Designing an antibody Fv against a DUF3775 protein

The target is a DUF3775 domain-containing protein from Hyphomicrobiales.

Target sequence: MLTLDPGKVCRIVARARALDTGRPENFPEDRARRELLEIIRTLNEREQVELVALCWVGRRTYAPEEWEEALSEARAAHSERTAEYLAGLPLLADCLEGGLARFGQGCSGFEDGNL

Starting Fv, numbered sequentially along each chain: VH: EVQLQESGPSLVKPSQTLSLTCSVTGDPDRDLLWSWIRKFPGNKLEYMGYILDESMTGYHPSLKSRISITRDTSKNQHYLQLSSVTTEDTATYYCANLSLGYWGEGTLVTVSA VL: DIVLTQSPATLSVTPGDSVSLSCRASQSIDKYLHWYQQKSHESPRLLIKYASKLVSGIPSRFSGSGSGTDFTLSINSVETEDFGMYFCQQSYTALKTFGGGTKLEIK

Modelled complex:
């Protein structure tokens, strides 16, 4: 099952939303992408692999019952470029939230307070 | 219910480039890691390579100078190109996703003068 | 490059016999070893995932065991439909590999 801390996922969602929505006019997208990359790179290998698999479930590449297969493929493909792959995914925030939802989780608890 | 179908020529002359297409039907949201595998006469399987996206490909070391795997997600297709073929490249070629066990029917390609 | 060595190359048996097929990896691949069956004129059919997980729809006479470098596919009471080629395949790396195969044939 998903073992990644939902609070960590939700922090990444918040940063990814800045890239998707074109947040404040004076917040350059290059800086937003660098910040997203840095946060993802603070995750260990297992956490980055779970994040990739979660995205794949959220965008319906894999079904929730295929979680082991998604994890296995993400682990096998993992490299120093995994963070760049994640940061470059279209609609990363939507994919991560969609993935959390398929596991009965969401970011409302994070937004209401510190998790 | 992902379905895979290989298409392309069944006969290729030595030194030419073998080009095959894999068409993915069924679930259009299944943008999986796609692989090419071939079966030689004598029942030996060789994993040729994979594509996840344009920046994430991997190729069998013996094929690395001759192989290219690409995709067009808008058409739900991915492609194999193998250049400078010889009679040793005669095989049945499959496209697949191995983690979920999806395989095409395979296509026999004969390399002959 | 992870090399998978299957033995024996050919296994001749009578229906009703129980058999074991071996796959040895050149390095530890944890549980990331899978077993396929391929009959003449058919695409490969996945039997066992992750060393020991029976795929839905595969008869329970098939089982798998092992981890690390040594893996076994077992068939309890071979049936006539079981004759054909058997391959192991590793997914420890993104660049997958197959074993050389074991032919299961009627004695």
């Amino acid at each position: 099952m998903l073992t990644l801390d939902p609070g960590k996922v939700c922090r990444i969602v918040a940063r990814a939303r800045a890239l998707d929505t074109g947040r404040p006019e004076n917040f350059p997208e290059d800086r937003a992408r660098r910040e997203l990359l840095e946060i993802i790179r603070t995750l260990n290998e297992r956490e980055q692999v779970e994040l990739v698999a979660l995205c794949w479930v959220g965008r319906r590449t894999y079904a929730p019952e295929e979680w082991e297969e998604a994890l296995s493929e993400a682990r096998a493909a993992h490299s120093e470029r995994t963070a760049e792959y994640l940061a470059g995914l279209p609609l990363l925030a939507d994919c991560l939230e969609g993935g959390l939802a398929r596991f009965g989780q969401g970011c409302s608890g994070f937004e209401d307070g510190n998790l | 219910e992902v379905q895979l179908q290989e298409s392309g020529p069944s006969l290729v002359k030595p030194s030419q480039t073998l080009s095959l297409t894999c068409s993915v039907t069924g679930d259009p949201d299944r943008d999986l890691l796609w692989s090419w595998i071939r079966k030689f006469p004598g029942n030996k399987l060789e994993y040729m390579g994979y594509i996840l996206d344009e920046s994430m490909t991997g190729y069998h070391p013996s094929l690395k100078s001759r192989i290219s795997i690409t995709r067009d997600t808008s058409k739900n297709q991915h492609y194999l190109q193998l250049s400078s073929v010889t009679t040793e490249d005669t095989a049945t070629y499959y496209c697949a996703n191995l983690s979920l066990g999806y395989w095409g029917e395979g296509t026999l390609v004969t390399v002959s003068a | 490059d992870i090399v998978l060595t299957q033995s024996p190359a050919t296994l001749s048996v009578t229906p009703g016999d129980s058999v074991s097929l071996s796959c040895r990896a050149s390095q530890s691949i944890d549980k990331y070893l899978h077993w396929y069956q391929q009959k003449s004129h058919e695409s490969p059919r996945l039997l066992i995932k992750y060393a020991s997980k029976l795929v839905s729809g595969i008869p329970s006479r098939f089982s798998g065991s092992g981890s690390g470098t040594d893996f076994t596919l077992s068939i309890n009471s071979v049936e006539t439909e079981d004759f054909g080629m058997y391959f192991c395949q590793q997914s420890y790396t993104a660049l997958k590999t197959f074993g050389g195969g074991t032919k299961l044939e009627i004695k």

Every structure and binding outcome here comes from computation, and none has been measured.

What does VH D53I + L100R do? The variant ranks far lower than its parent sequence, the starting Fv. In CDR-H2, Ile53 gains packing on target Tyr85 and Leu89. In CDR-H3, however, Leu100 lies against target Tyr62, Glu66 and Glu69, and arginine trades that fit for a hydrogen bond to the target Thr61 backbone. Nearby acids evidently do not guarantee a salt bridge.

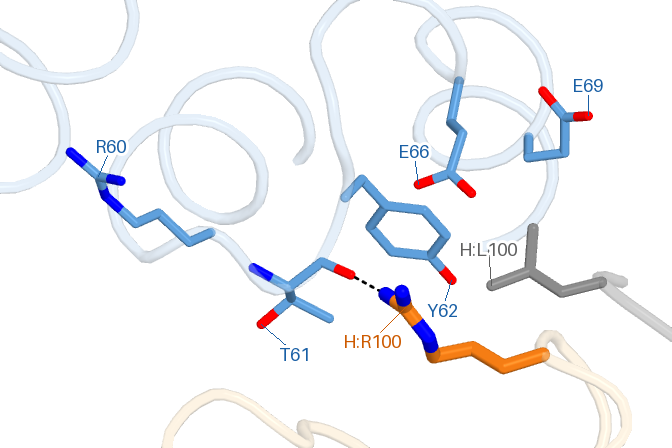
VH L100R near target Thr61, Tyr62, Glu66 and Glu69, with the old side chain gray, the new one orange and target residues blue. Each close-up shows one of several predicted models, with close polar atoms joined by dashes; the text counts only contacts that most of the models share.

How does VH L33W + VL Y92E fare? Its rank is about the same. Trp33 in CDR-H1 extends leucine's packing on target Glu73 to Ala77. Glu92 in CDR-L3 replaces tyrosine's packing on target Arg75 with a salt bridge and keeps the backbone hydrogen bond. The pair is tolerated but not kept.

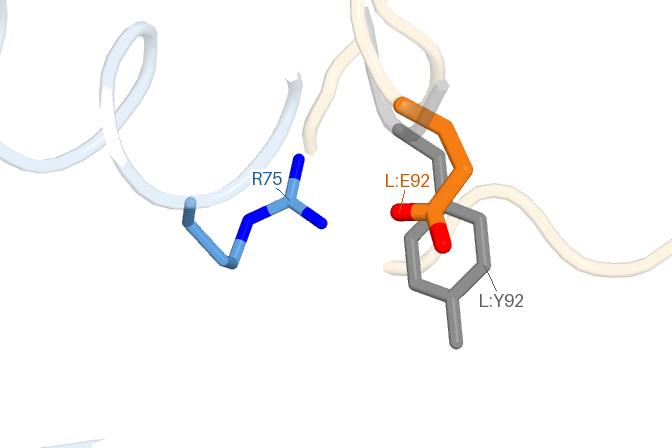
VL Y92E beside target Arg75.

What comes of VH S55D + N97I? Predicted binding is much worse. Asp55 in CDR-H2 forms a salt bridge with target Arg81, which serine only grazes, while Ile97 in CDR-H3 loses asparagine's faint contact with target Tyr62. The contacts do not explain the drop, though Asn97 might help shape its loop.

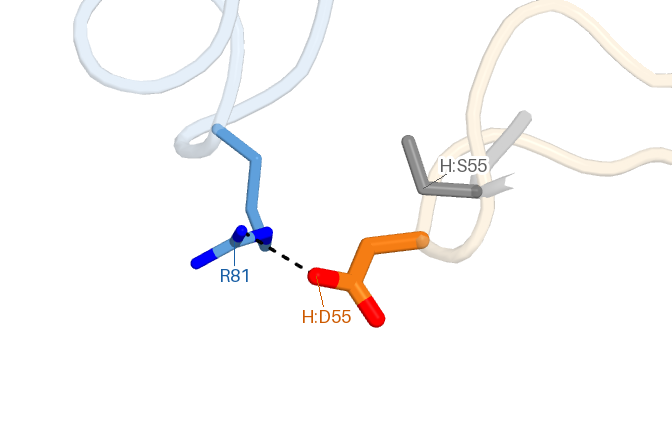
VH S55D beside target Arg81.

And VH L100R + Y102F, both in CDR-H3? This ranks far below the parent sequence. Arg100 merely brushes target Tyr62 in place of leucine's broad packing, and Phe102 loses tyrosine's slight contact with target Glu66. Arginine now does poorly with different partner edits, suggesting that this spot prefers a compact hydrophobic side chain.

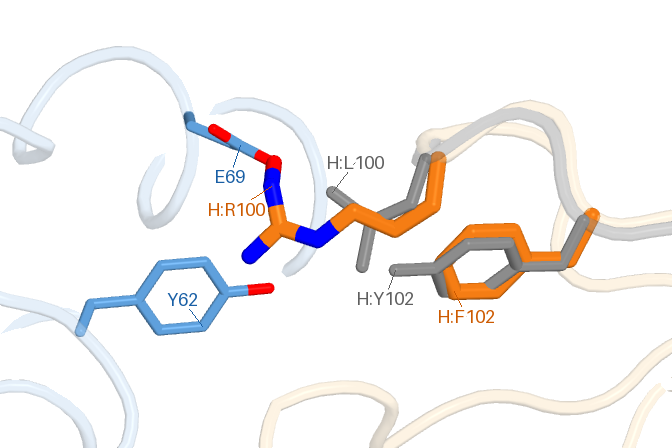
VH L100R + Y102F near target Tyr62 and Glu69, with the old binder laid onto the new pose.

What happens with VH L32K + S99Y? The variant is predicted to bind much worse, and no reliable complex emerges. In the parent sequence, Leu32 of CDR-H1 rests on target Thr61 and Tyr62, and Ser99 of CDR-H3 sits near target Tyr62, Glu69 and Glu73. A charge on that packing surface or a ring in serine's small space could be responsible.

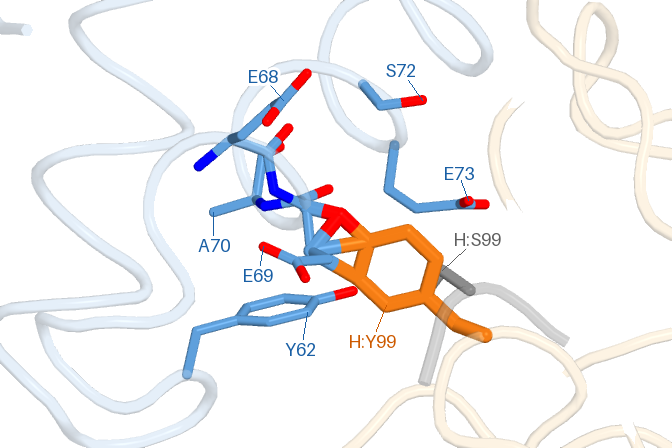
VH S99Y among target Tyr62, Glu69 and Glu73.

Where does VH R30N + VL Y50K land? It lands far lower, with its placement on the target uncertain. Arg30 in CDR-H1 pairs with target Glu66 and hydrogen-bonds to the Thr61 backbone, and asparagine has neither its charge nor its reach. Lysine suits the local acids in charge, but removes the CDR-L2 ring that lies on target Glu68 and Ser72. Either loss could matter.

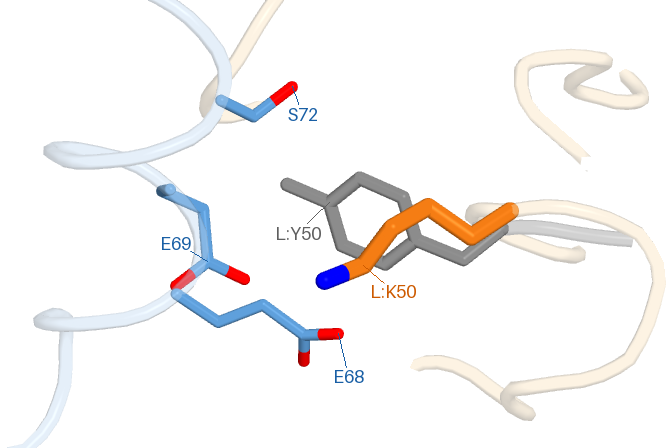
VL Y50K near target Glu68, Glu69 and Ser72, laid onto the earlier design's pose.

What about VH R30E + VL K31Y? The ranking falls steeply, and the complex cannot be modelled with confidence. Glu30 would put a negative charge where arginine meets target Glu66, and Tyr31 in CDR-L1 cannot reproduce lysine's salt bridge to target Glu68. Both remove positive charge facing an acidic surface, a plausible cause.

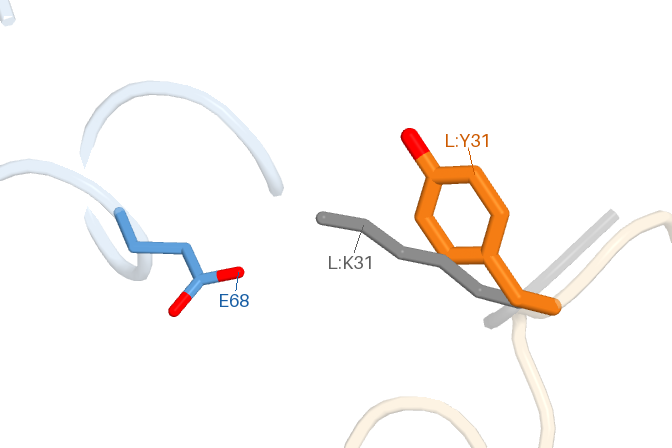
VL K31Y beside target Glu68, laid onto the earlier design's pose.

How does VH D31V + VL A94G compare? It is predicted to bind far worse. Val31 in CDR-H1 loses aspartate's light contacts with target Arg59 and Thr61, and neighboring VH Arg30 lets go of the target Thr61 backbone. Gly94 in CDR-L3 keeps alanine's backbone hydrogen bond to target Ala76. Disturbance of CDR-H1 therefore seems the likelier cause.

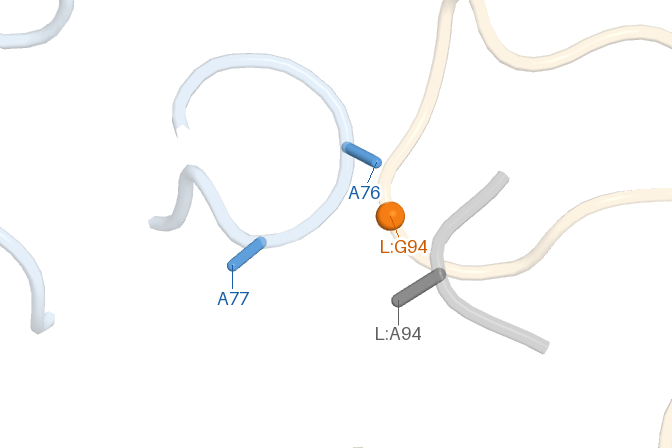
VL A94G near target Ala76 and Ala77.

What is the effect of VL Y32F + Y50D? The variant ranks much lower. Phe32 in CDR-L1 still lies against target Arg75 but, lacking a hydroxyl, loses the hydrogen bond. Asp50 gives up tyrosine's packing on target Glu68 and Ser72, and the salt bridge from VL Lys31 to target Glu68 disappears. An acid among these glutamates probably adds repulsion.

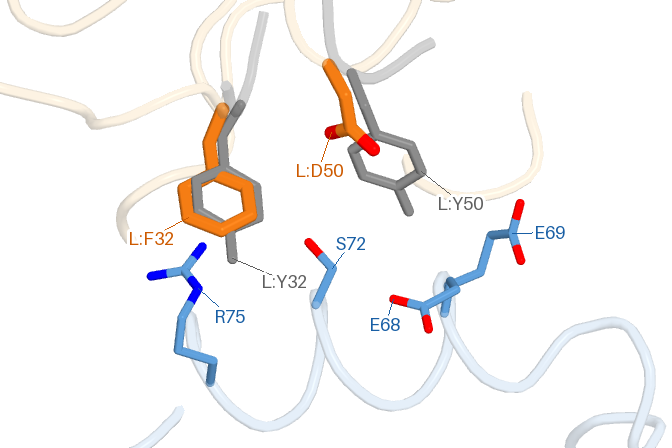
VL Y32F + Y50D near target Glu68, Glu69, Ser72 and Arg75.

What follows from VH D29T + S55Q? The rank hardly moves, so the parent sequence stays. Thr29 in CDR-H1 loses aspartate's salt bridge to target Arg60, and Gln55 drops serine's marginal contact with target Arg81. That salt bridge appears dispensable, as solvent-exposed ones often are.

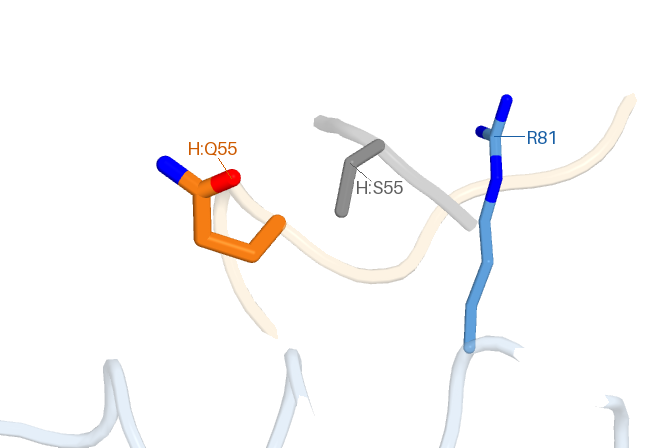
VH S55Q near target Arg81.

How does VH Y102L + VL Y32L turn out? Predicted binding is far worse, and the Fv shifts on the target. VL Leu32 loses tyrosine's packing and hydrogen bond with target Arg75 and only skims Glu68, while VH Leu102 makes no lasting contact. VH Arg30 also loses its hold on target Thr61 and Glu66. The VL tyrosine may help fix the whole orientation.

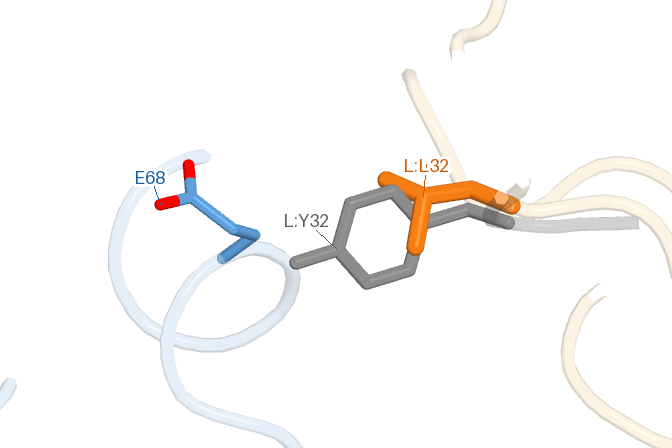
VL Y32L near target Glu68, with the old binder laid onto the new pose.

What do the adjacent CDR-L3 edits VL S91D + Y92I do? They rank far lower and leave no dependable binding geometry. Both original residues hydrogen-bond to target Arg75 through their backbones, and Tyr92 also packs on it. Since glutamate is tolerated at VL 92, the ring seems optional. A charge at VL 91 or a branched residue at VL 92 may distort the loop.

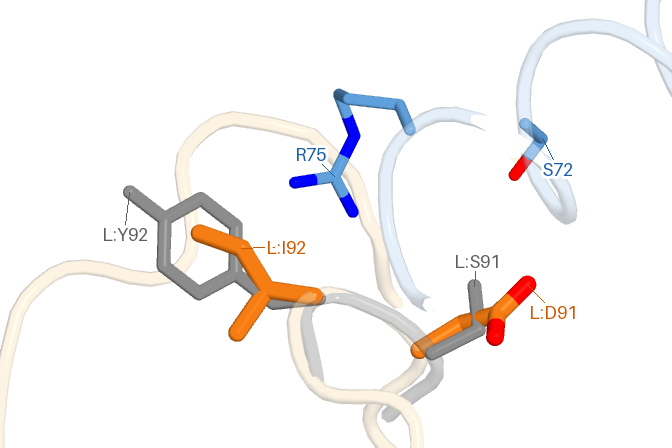
VL S91D + Y92I near target Ser72 and Arg75, laid onto the earlier design's pose.

Where does VH L33F + D53S come out? It ranks higher and becomes the parent sequence. Ser53 packs on target Tyr85, which aspartate scarcely reaches, whereas Phe33 only brushes target Glu73 and Ala77, less contact than leucine makes. VH Ser99 gains a hydrogen bond to target Tyr62, though VH Leu100 loses some packing. A small neutral residue may suit the Tyr85 ring better than an acid, but neither edit is tested alone.

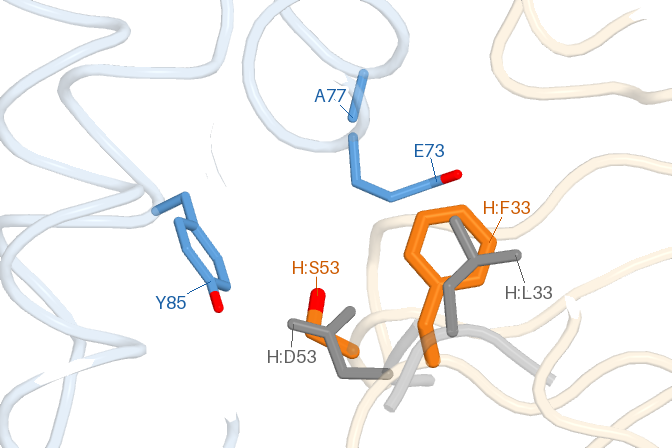
VH L33F + D53S near target Glu73, Ala77 and Tyr85.

What does VH F33L + W34I do to this new parent sequence? The variant is predicted to bind better and is carried forward in turn. The restored Leu33 now packs on target Trp56 and Thr61, away from its original partner Glu73. Position 34 makes no steady target contact as tryptophan or isoleucine, so the smaller residue may let CDR-H1 resettle. In keeping with that, VH Asp31 gains a salt bridge to target Arg59 and a backbone hydrogen bond to Thr61, and VH Arg30 reaches the target Arg60 backbone.

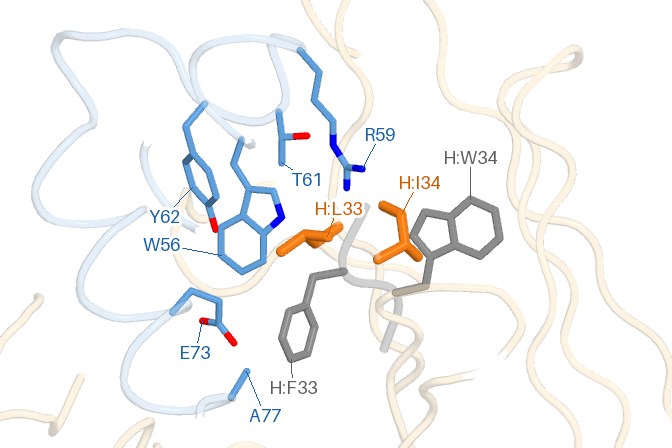
VH F33L + W34I near target Trp56, Arg59, Thr61 and Glu73.

How does VH D29N + L98F fare? It ranks far lower. Asn29 loses aspartate's packing on target Arg60, and CDR-H3 position 98 has no steady target contact before or after. Elsewhere, VH Arg30 releases the target Arg60 backbone and VH Leu33 slips from target Thr61 toward Glu73. The bulkier Phe98 may be disturbing the loops indirectly.

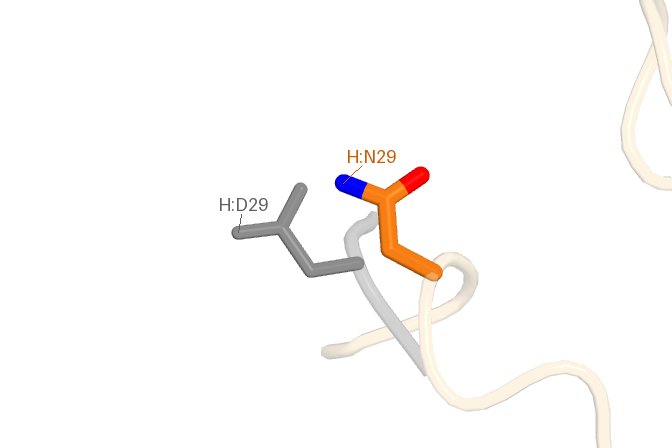
VH D29N, with the old binder laid onto the new pose and no target residue close enough to draw.

And VH D29N + L32Y? Predicted binding is essentially unchanged, and the edits are not kept. Asn29 only grazes target Arg59 and Arg60, and Tyr32 touches target Thr61 as lightly as leucine does in this parent sequence. Asparagine's tolerance here points to L98F as the likelier cause of the previous drop.

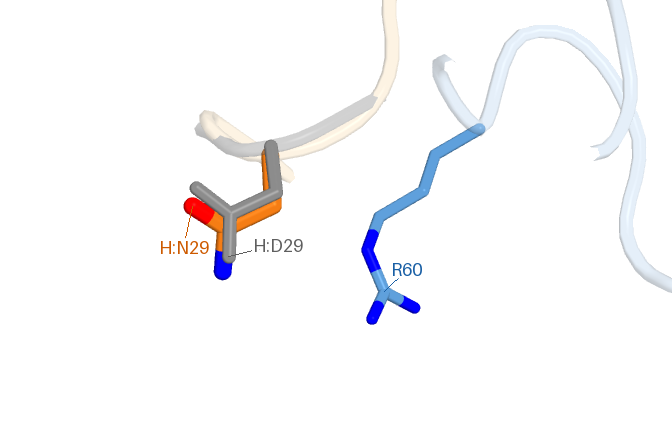
VH D29N near target Arg60.

What comes of VH D29N + VL A94G? It ranks level with the parent sequence, which is retained. Asn29 moves from target Arg60 to hydrogen-bond with Arg59, and Gly94 preserves the backbone bond to target Ala76. VH Arg30 loses its bonds to target Arg60, Thr61 and Glu66, perhaps offset by new contacts from VH Asp31 to target Trp56 and Thr61. Glycine's tolerance adds to the suspicion on D31V earlier.

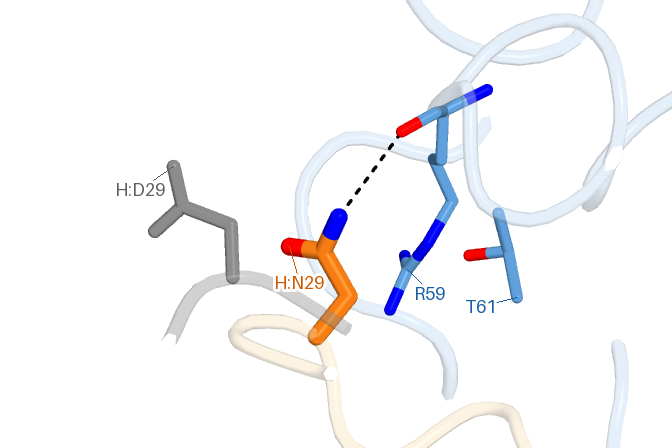
VH D29N near target Arg59 and Thr61, with the old binder laid onto the new pose.

What happens with VL Y32L + T93H? The variant is predicted to bind much worse. Leu32 gives up tyrosine's packing on target Ser72 and Arg75 and its hydrogen bond to Arg75, and VL Lys31 loses target Glu68. His93 in CDR-L3 skims target Ala76 just as threonine does, so the missing tyrosine is the more probable cause.

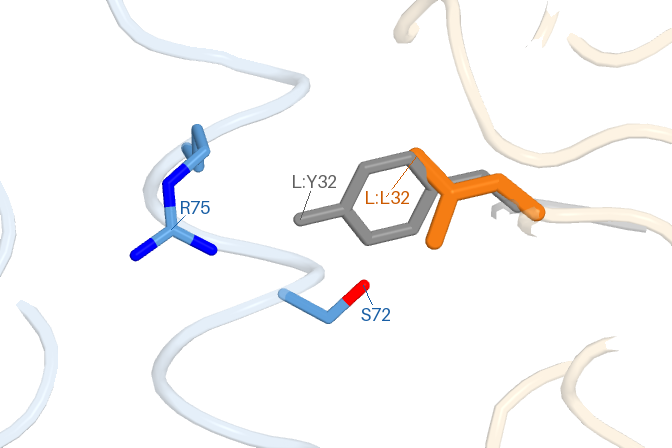
VL Y32L near target Ser72 and Arg75.

The best design overall carries VH W34I + D53S relative to the start, with VH Leu33 restored. It ranks higher than the starting Fv, and its interface is predicted with confidence.

Final sequence: VH: EVQLQESGPSLVKPSQTLSLTCSVTGDPDRDLLISWIRKFPGNKLEYMGYILSESMTGYHPSLKSRISITRDTSKNQHYLQLSSVTTEDTATYYCANLSLGYWGEGTLVTVSA VL: DIVLTQSPATLSVTPGDSVSLSCRASQSIDKYLHWYQQKSHESPRLLIKYASKLVSGIPSRFSGSGSGTDFTLSINSVETEDFGMYFCQQSYTALKTFGGGTKLEIK

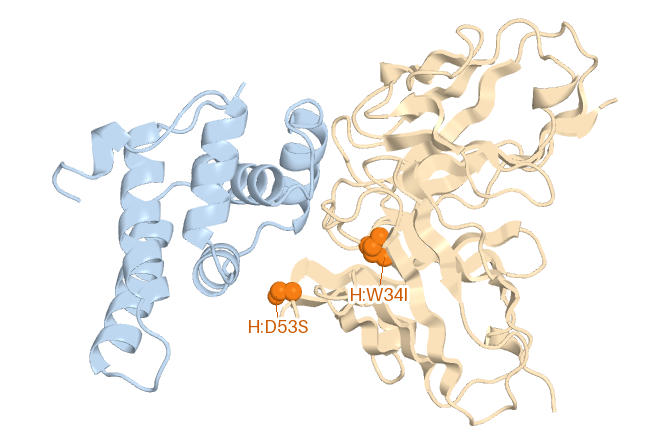
The final complex, with the target pale blue, the binder pale orange and side chains that differ from the start as orange spheres.

The predictions favor positive charge facing the target's acids: VH Arg30 at Glu66, VL Lys31 and Lys53 at Glu68, VL Lys49 at Glu69 and VL Lys96 at Glu73, though Lys49, Lys53 and Lys96 are never varied. They also favor close packing, with VH Leu100 on target Tyr62, Glu66 and Glu69 and VL Tyr50 on target Glu68, Glu69 and Ser72. Target Arg75 is best met by the ring and hydroxyl of VL Tyr32 and the backbone of VL 91 and 92.

On the VH side, the favored arrangement has Asp31 at target Arg59, Leu33 on target Trp56 and Thr61, a smaller hydrophobic residue at 34, and small neutral Ser53 joining Leu52 and Met56 on target Tyr85. VH 29 tolerates neutral polar replacements.

Because every edit comes paired, the warnings are inferences. The predictions argue against replacing VL Tyr32 or VH Arg30, putting a charge at VL 50 or arginine at VH 100, making VH 31 hydrophobic, and adding bulk at VH 98 or 99. A new salt bridge is not in itself a sign of better predicted binding.